# Substitutions in a minibinder against a GCN5-like N-acetyltransferase

The target was a GCN5-like N-acetyltransferase from Halodesulfurarchaeum.

Target sequence: MDIRDATTSDIESIRAVAEAAWRADYPDTLSADTIESGVAHWYGDPVVEMELSNPGTELLVALRDGEIVGFVHGHRAGETGTILRLHVDPAHREAGVETALFDAIEEAFTADGADTLRATVLEANDHVTELYRSRGFEQVDTERTTIDSNQYAEAVYERPA

Starting binder: RYMPELDLNDPQFRELEAALRPILEKLADGEITLDEHNAQSRAAYSAWAAAGGPSEFSAEELKDPEVRDYIISAIVARLRRNQ

Folding the sequences together gives this model.
């Protein structure tokens, strides 16, 4: 399994992973139409290109047998590295992909001087919440976030790097 | 350079977020290019900073391009948390 920086050629695969993960993690929270439009809207070429050019952005992909099976997106600001999204294709979960992605983005943040790791996750996402708790994160806040004009609760987790 | 952590729940930062959100949405909809997004975001920042901005930065600090780009980047990252 290989972890590397995302490129613009990965955008379609990143979108596919995000859609599969959203369907698995948010079946009672987001409608199928909301998932399709939200993924197309926020993981389209211009937005991913913006993220790849944004200072402090980390966007890493995990490959198995030449196929992208997961990604992690985060941002370093000051001494804090924040994991914004971590998604793994449901078919490849519990095969070490989440751990490999988490370890890679933690290393990227700490190499750049972060001493605090932060992670955000919709409260409805039990899968990623369990991952962060198992890695020693503790919830420090709850915030509101908007998807397709509706508001959702987002948990903020923190751990020393 | 060390940059302080931002309290993005501060109402002043929420005002900038509200100004940046439609610009990011235009990029996502394909209505503007990345260069246009960046220019419009910097213009929104300049208007927001001229109206006073948050108390943890002086007016002179808010003019620093590194501070500007840090603040815009942090808020855009927050807007992207929602997907």
């Amino acid at each position: 399994m290989d972890i590397r920086d995302a490129t613009t050629s990965d955008i379609e695969s990143i979108r596919a992973v995000a859609e599969a993960a959203w369907r698995a993690d948010y079946p009672d929270t987001l409608s199928a139409d909301t998932i399709e439009s939200g993924v197309a809207h926020w993981y389209g070429d211009p937005v991913v290109e913006m993220e790849l050019s944004n200072p402090g952005t980390e966007l890493l992909v995990a490959l198995r047998d030449g196929e992208i099976v997961g990604f992690v997106h985060g941002h370093r600001a000051g001494e804090t590295g924040t994991i914004l999204r971590l998604h793994v294709d449901p078919a490849h979960r519990e095969a070490g992909v989440e751990t490999a992605l988490f370890d890679a983005i933690e290393e990227a943040f700490t190499a750049d001087g972060a001493d605090t790791l932060r992670a955000t996750v919709l409260e409805a996402n039990d899968h990623v919440t369990e991952l962060y708790r198992s890695r020693g994160f503790e919830q420090v806040d709850t915030e509101r976030t908007t998807i397709d004009s509706n508001q959702y609760a987002e948990a903020v987790y923190e751990r020393p790097a | 350079r060390y940059m302080p952590e931002l309290d993005l729940n501060d109402p002043q930062f929420r005002e900038l977020e509200a100004a940046l959100r439609p610009i990011l949405e235009k990029l996502a909809d394909g209505e503007i290019t990345l260069d246009e997004h960046n220019a419009q975001s910097r213009a929104a920042y300049s208007a927001w900073a001229a109206a006073g901005g948050p108390s943890e930065f002086s007016a002179e600090e808010l003019k620093d391009p590194e501070v500007r780009d840090y603040i815009i980047s942090a808020i855009v990252a927050r807007l992207r948390r929602n997907q």

All structures and binding effects here were predicted by computation, not measured.

## Step 1: S58T

The binder substitution S58T left computed binding essentially unchanged and was not kept. Neither serine nor threonine touched the target consistently from this loop, so the extra methyl group probably had nothing to engage.

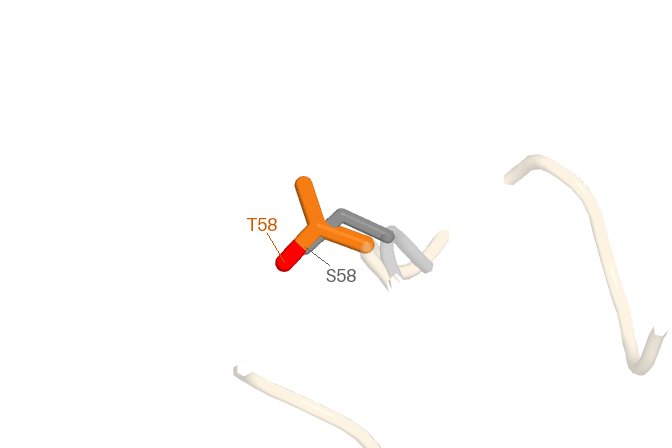
Binder substitution S58T, with the old side chain gray and the new one orange; target residues, blue in these close-ups, are too distant to appear. Throughout, dashed lines are the polar contacts of just the one model drawn; the description keeps to bonds found in a majority of the models.

## Step 2: L34I

L34I underperformed the starting design in silico. In helix 2, L34 had rested against target M50, whereas the variant could not be placed reliably. Isoleucine is just as hydrophobic but branches nearer the backbone, so shape may have mattered.

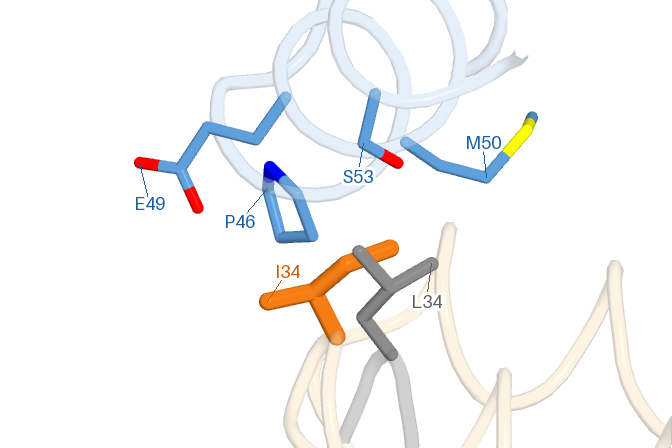
L34I near target P46, E49, M50 and S53.

## Step 3: A28S, D29Y, R81H

With A28S, D29Y and R81H, computed binding went down. In helix 1, A28 had contacted target H41 and D29 had grazed it, while the binder's loop residue R81 formed a salt bridge with target E154. Mostly neutral histidine would replace that charge poorly, but no dependable binding mode emerged to test the idea.

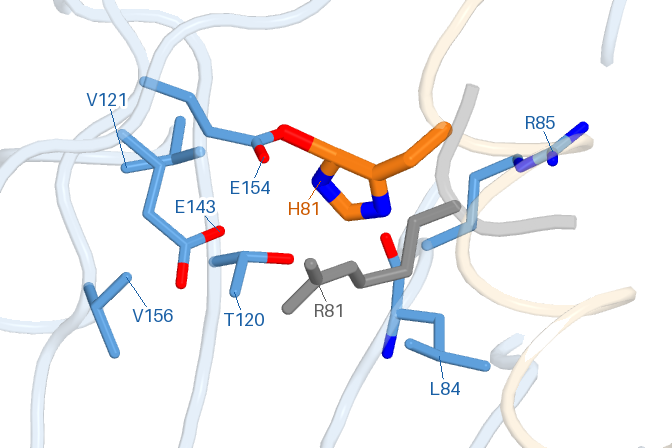
R81H near target R85, T120, E143 and E154.

## Step 4: E25L, D29N, N82L

The combination of E25L, D29N and N82L was inferior by the score. Binder E25, in helix 1, had leaned on target W42, and N82 had hydrogen-bonded to target T145 and the T146 backbone. Leucine's side chain cannot make such bonds, although the uncertain placement left the cause open.

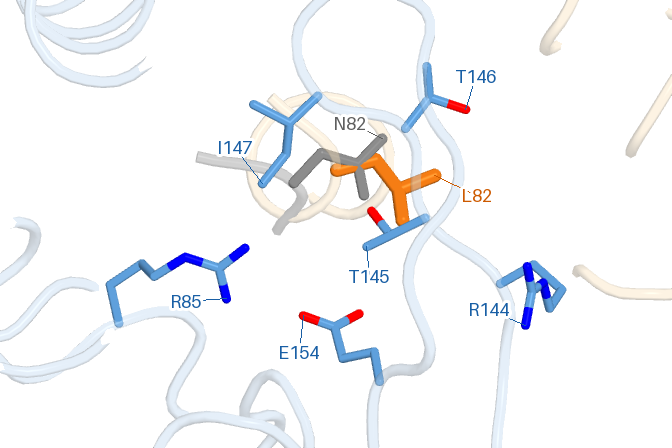
N82L near target T145, T146 and E154.

## Step 5: V76L

Computed binding fell with V76L, so the starting design remained the best design so far. V76, in helix 4, had nestled against target M50. The longer leucine may have crowded that spot, though the model settled on no clear arrangement.

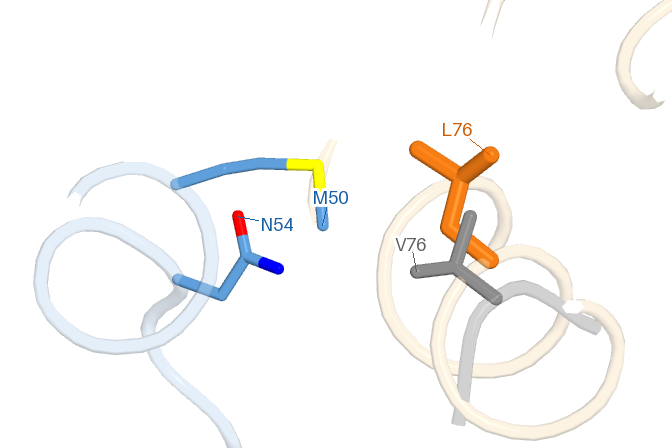
V76L beside target M50 and N54.

## Step 6: H37F, S55K, A59P

Together, H37F, S55K and A59P outperformed the start by a wide margin in silico and became the best design so far. In helix 2, F37 retained histidine's contact with target M50, and a nonpolar ring plausibly suited methionine better. Positions 55 (loop) and 59 (helix 3) still had no lasting target contact. The binder also shifted, bringing its E5 against target G78 and the E79 backbone, so no single substitution could take the credit.

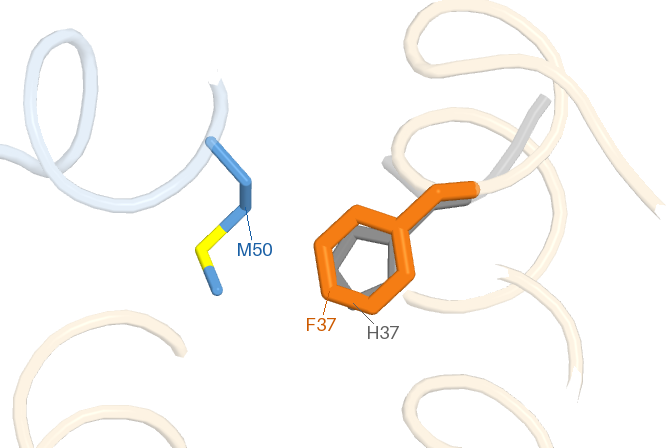
H37F beside target M50.

## Step 7: E25K, Y70N, A77M, R80Q

E25K, Y70N, A77M and R80Q sent computed binding sharply down. Binder K25 lost the glutamate's contacts with target H41 and W42. In helix 4, N70 gave up tyrosine's hold on target A77 and G78, and Q80 had only a hydrogen bond to target E51 where arginine had made a salt bridge. Binder M77 reached more of the target, including L84, but apparently did not compensate.

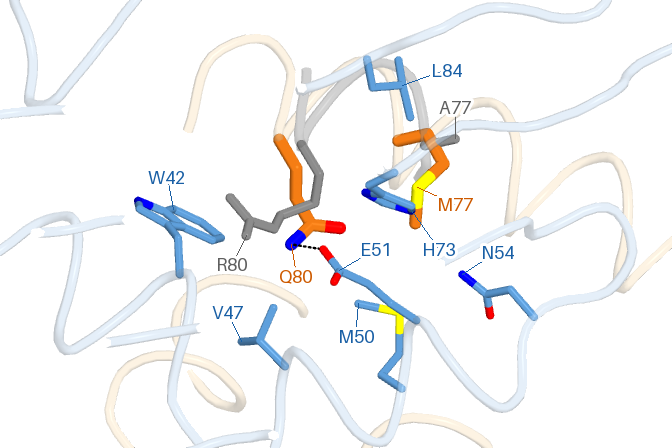
R80Q and A77M near target W42, E51 and L84.

## Step 8: E25Q, S73Q, R78H

The variant carrying E25Q, S73Q and R78H was far inferior by the score. Binder E25 had hydrogen-bonded to target H41. In helix 4, S73 had bonded to target N54, P55 and H75, and R78 had paired with target E143. Lost charges or extra bulk at 73 could have been responsible, but the complex was too uncertain to tell.

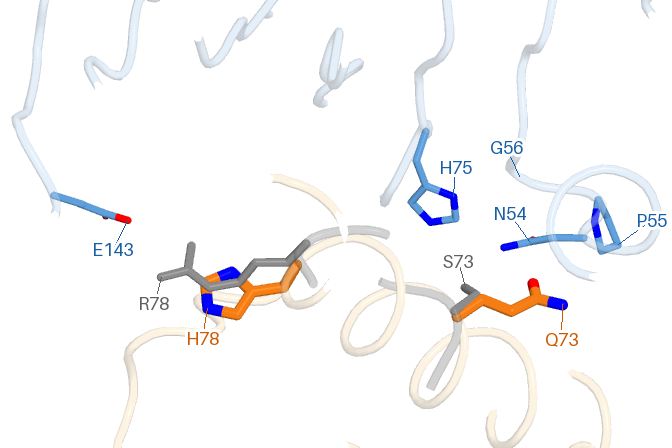
S73Q and R78H near target N54, P55, H75 and E143.

## Step 9: E25Y

On its own, E25Y underperformed badly in silico. Binder E25 had hydrogen-bonded to target H41 and lain against W42, but tyrosine held on to neither. More distant contacts, from binder E5 and N9, also disappeared. A slender, polar side chain seemed to suit this position better than a ring.

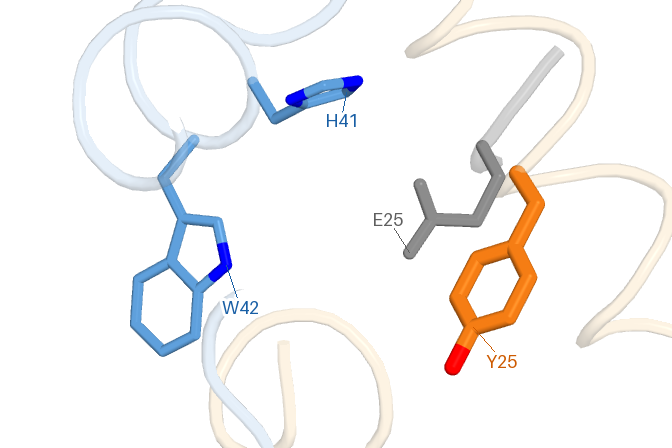
E25Y beside target H41 and W42.

## Step 10: Q83R

Q83R lowered computed binding. The binder's terminal glutamine had fitted among target W22, W42 and I147, hydrogen-bonding to W42. Arginine still touched W42 and reached the T146 backbone, but lost W22 and I147. Its length and charge may have been a poor match near target R85.

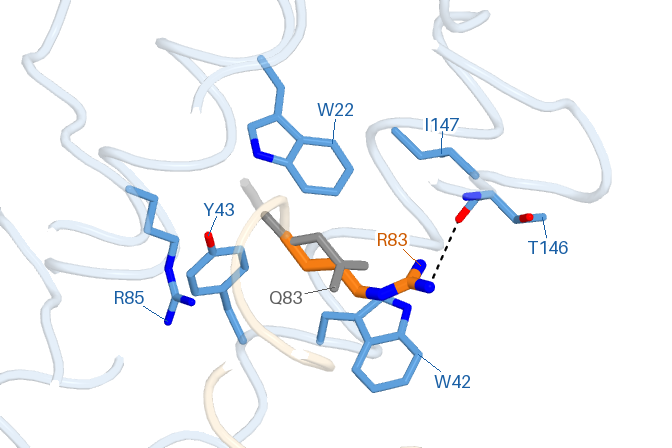
Q83R among target W22, W42, R85, T146 and I147.

## Step 11: N82G

N82G was superior by the score and became the best design so far. The binder's asparagine had contacted target T120, V121, L122 and E154, whereas glycine kept only backbone-mediated bonds to L84 and E154. Its neighbors gained, however: binder R81 met target E143, and binder Q83 bonded to target H87 and T146. Removing the side chain probably let the tail settle more comfortably.

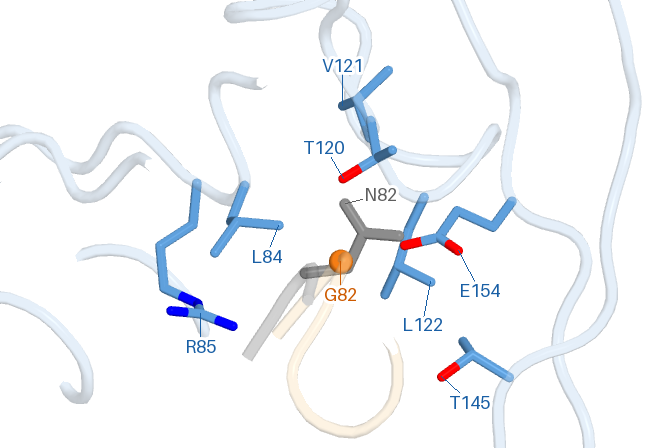
N82G near target L84, T120, L122 and E154.

## Step 12: E25P, L27V, F37Q

Computed binding dropped steeply with E25P, L27V and F37Q, and no trustworthy complex was obtained. Binder E25 had touched target W42, L27 had covered P46 and M50, and F37 had also met M50. Proline could have distorted helix 1, while the shorter valine and polar glutamine may have weakened the hydrophobic patch.

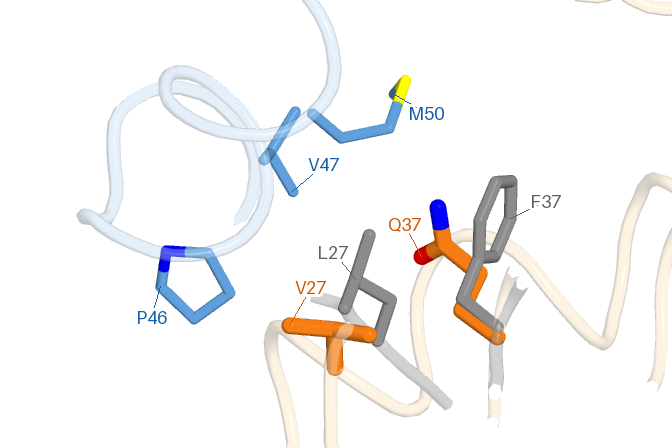
L27V and F37Q near target P46, V47 and M50.

## Step 13: R80W

R80W underperformed the best design so far in silico. Tryptophan preserved contact with target W42 and hydrogen-bonded to E51, but lost arginine's salt bridge to E51 and its bond to the W42 backbone. The positive charge therefore appeared useful, even close to target R85.

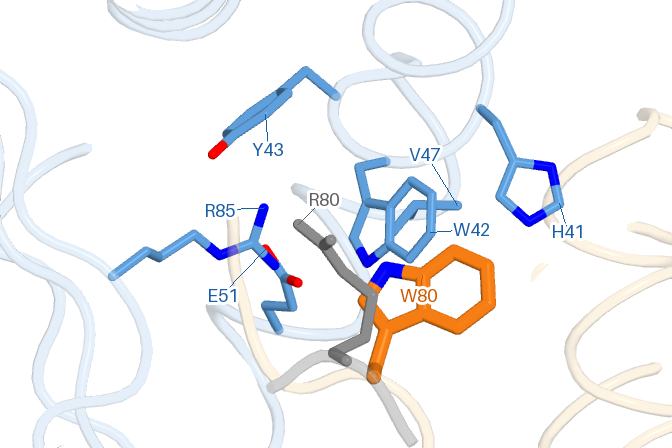
R80W among target W42, V47, E51 and R85.

## Step 14: Y2K, E5D, D35E, S73G

Y2K, E5D, D35E and S73G raised computed binding, giving a new best design so far. In the binder's N-terminal loop, K2 added a salt bridge to tyrosine's former contact with target E79. Binder D5 kept the bond to the E79 backbone and lay against target G78, but lost T80. Binder G73 traded serine's bonds with target P55 and H75 for a backbone bond to N54, while position 35 in helix 2 stayed out of contact. The new charge pair was a plausible contributor, though never tested alone.

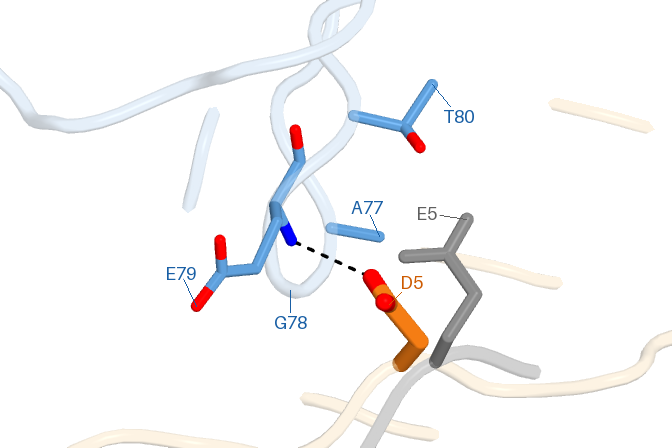
E5D beside target A77, G78, E79 and T80.

## Step 15: G82R

G82R was inferior by the score. Binder G82 had bonded through its backbone to target T120 and E154. With arginine, the backbone met T145 and T146 instead, no salt bridge formed, and binder Q83 lost bonds to target Y43 and T145. The bulk seemingly displaced the tail.

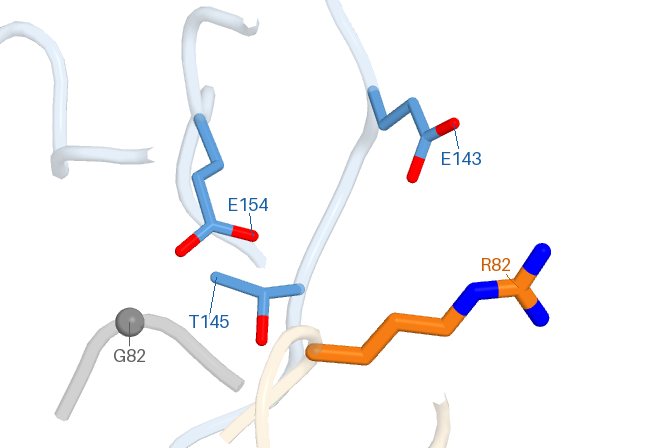
G82R near target E143, T145 and E154.

## The final design and what the target wants

The best design overall came from step 14 and far outperformed the start in silico, with a confidently modelled interface. It carried Y2K, E5D, D35E, H37F, S55K, A59P, S73G and N82G.

Final binder: RKMPDLDLNDPQFRELEAALRPILEKLADGEITLEEFNAQSRAAYSAWAAAGGPKEFSPEELKDPEVRDYIIGAIVARLRRGQ

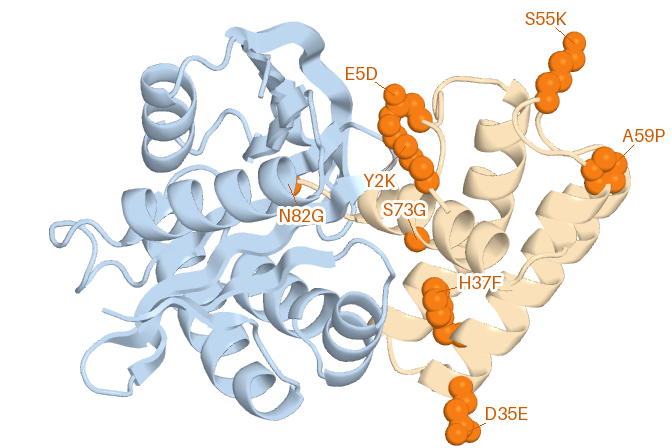
The final complex, with the target pale blue, the binder pale orange and substituted side chains as orange spheres.

The predictions favored a closely fitted hydrophobic face, with binder L27, L34, F37 and V76 around target M50, and L24 and A28 against target W42. They also favored positive partners for the target's glutamates: binder R80 for E51, R81 for E143 and E154, and, less certainly, K2 for E79. At the binder's tail, glycine was preferred at 82, followed by Q83 against target W22 and I147.

The models argued against reshaping binder L34 or V76, even conservatively, and against tryptophan at 80 or arginine at 82 or 83. Glutamate remained the safest choice at 25: every variant replacing it was predicted to bind less well, although only tyrosine was tried alone and E25 was not among the final contacts.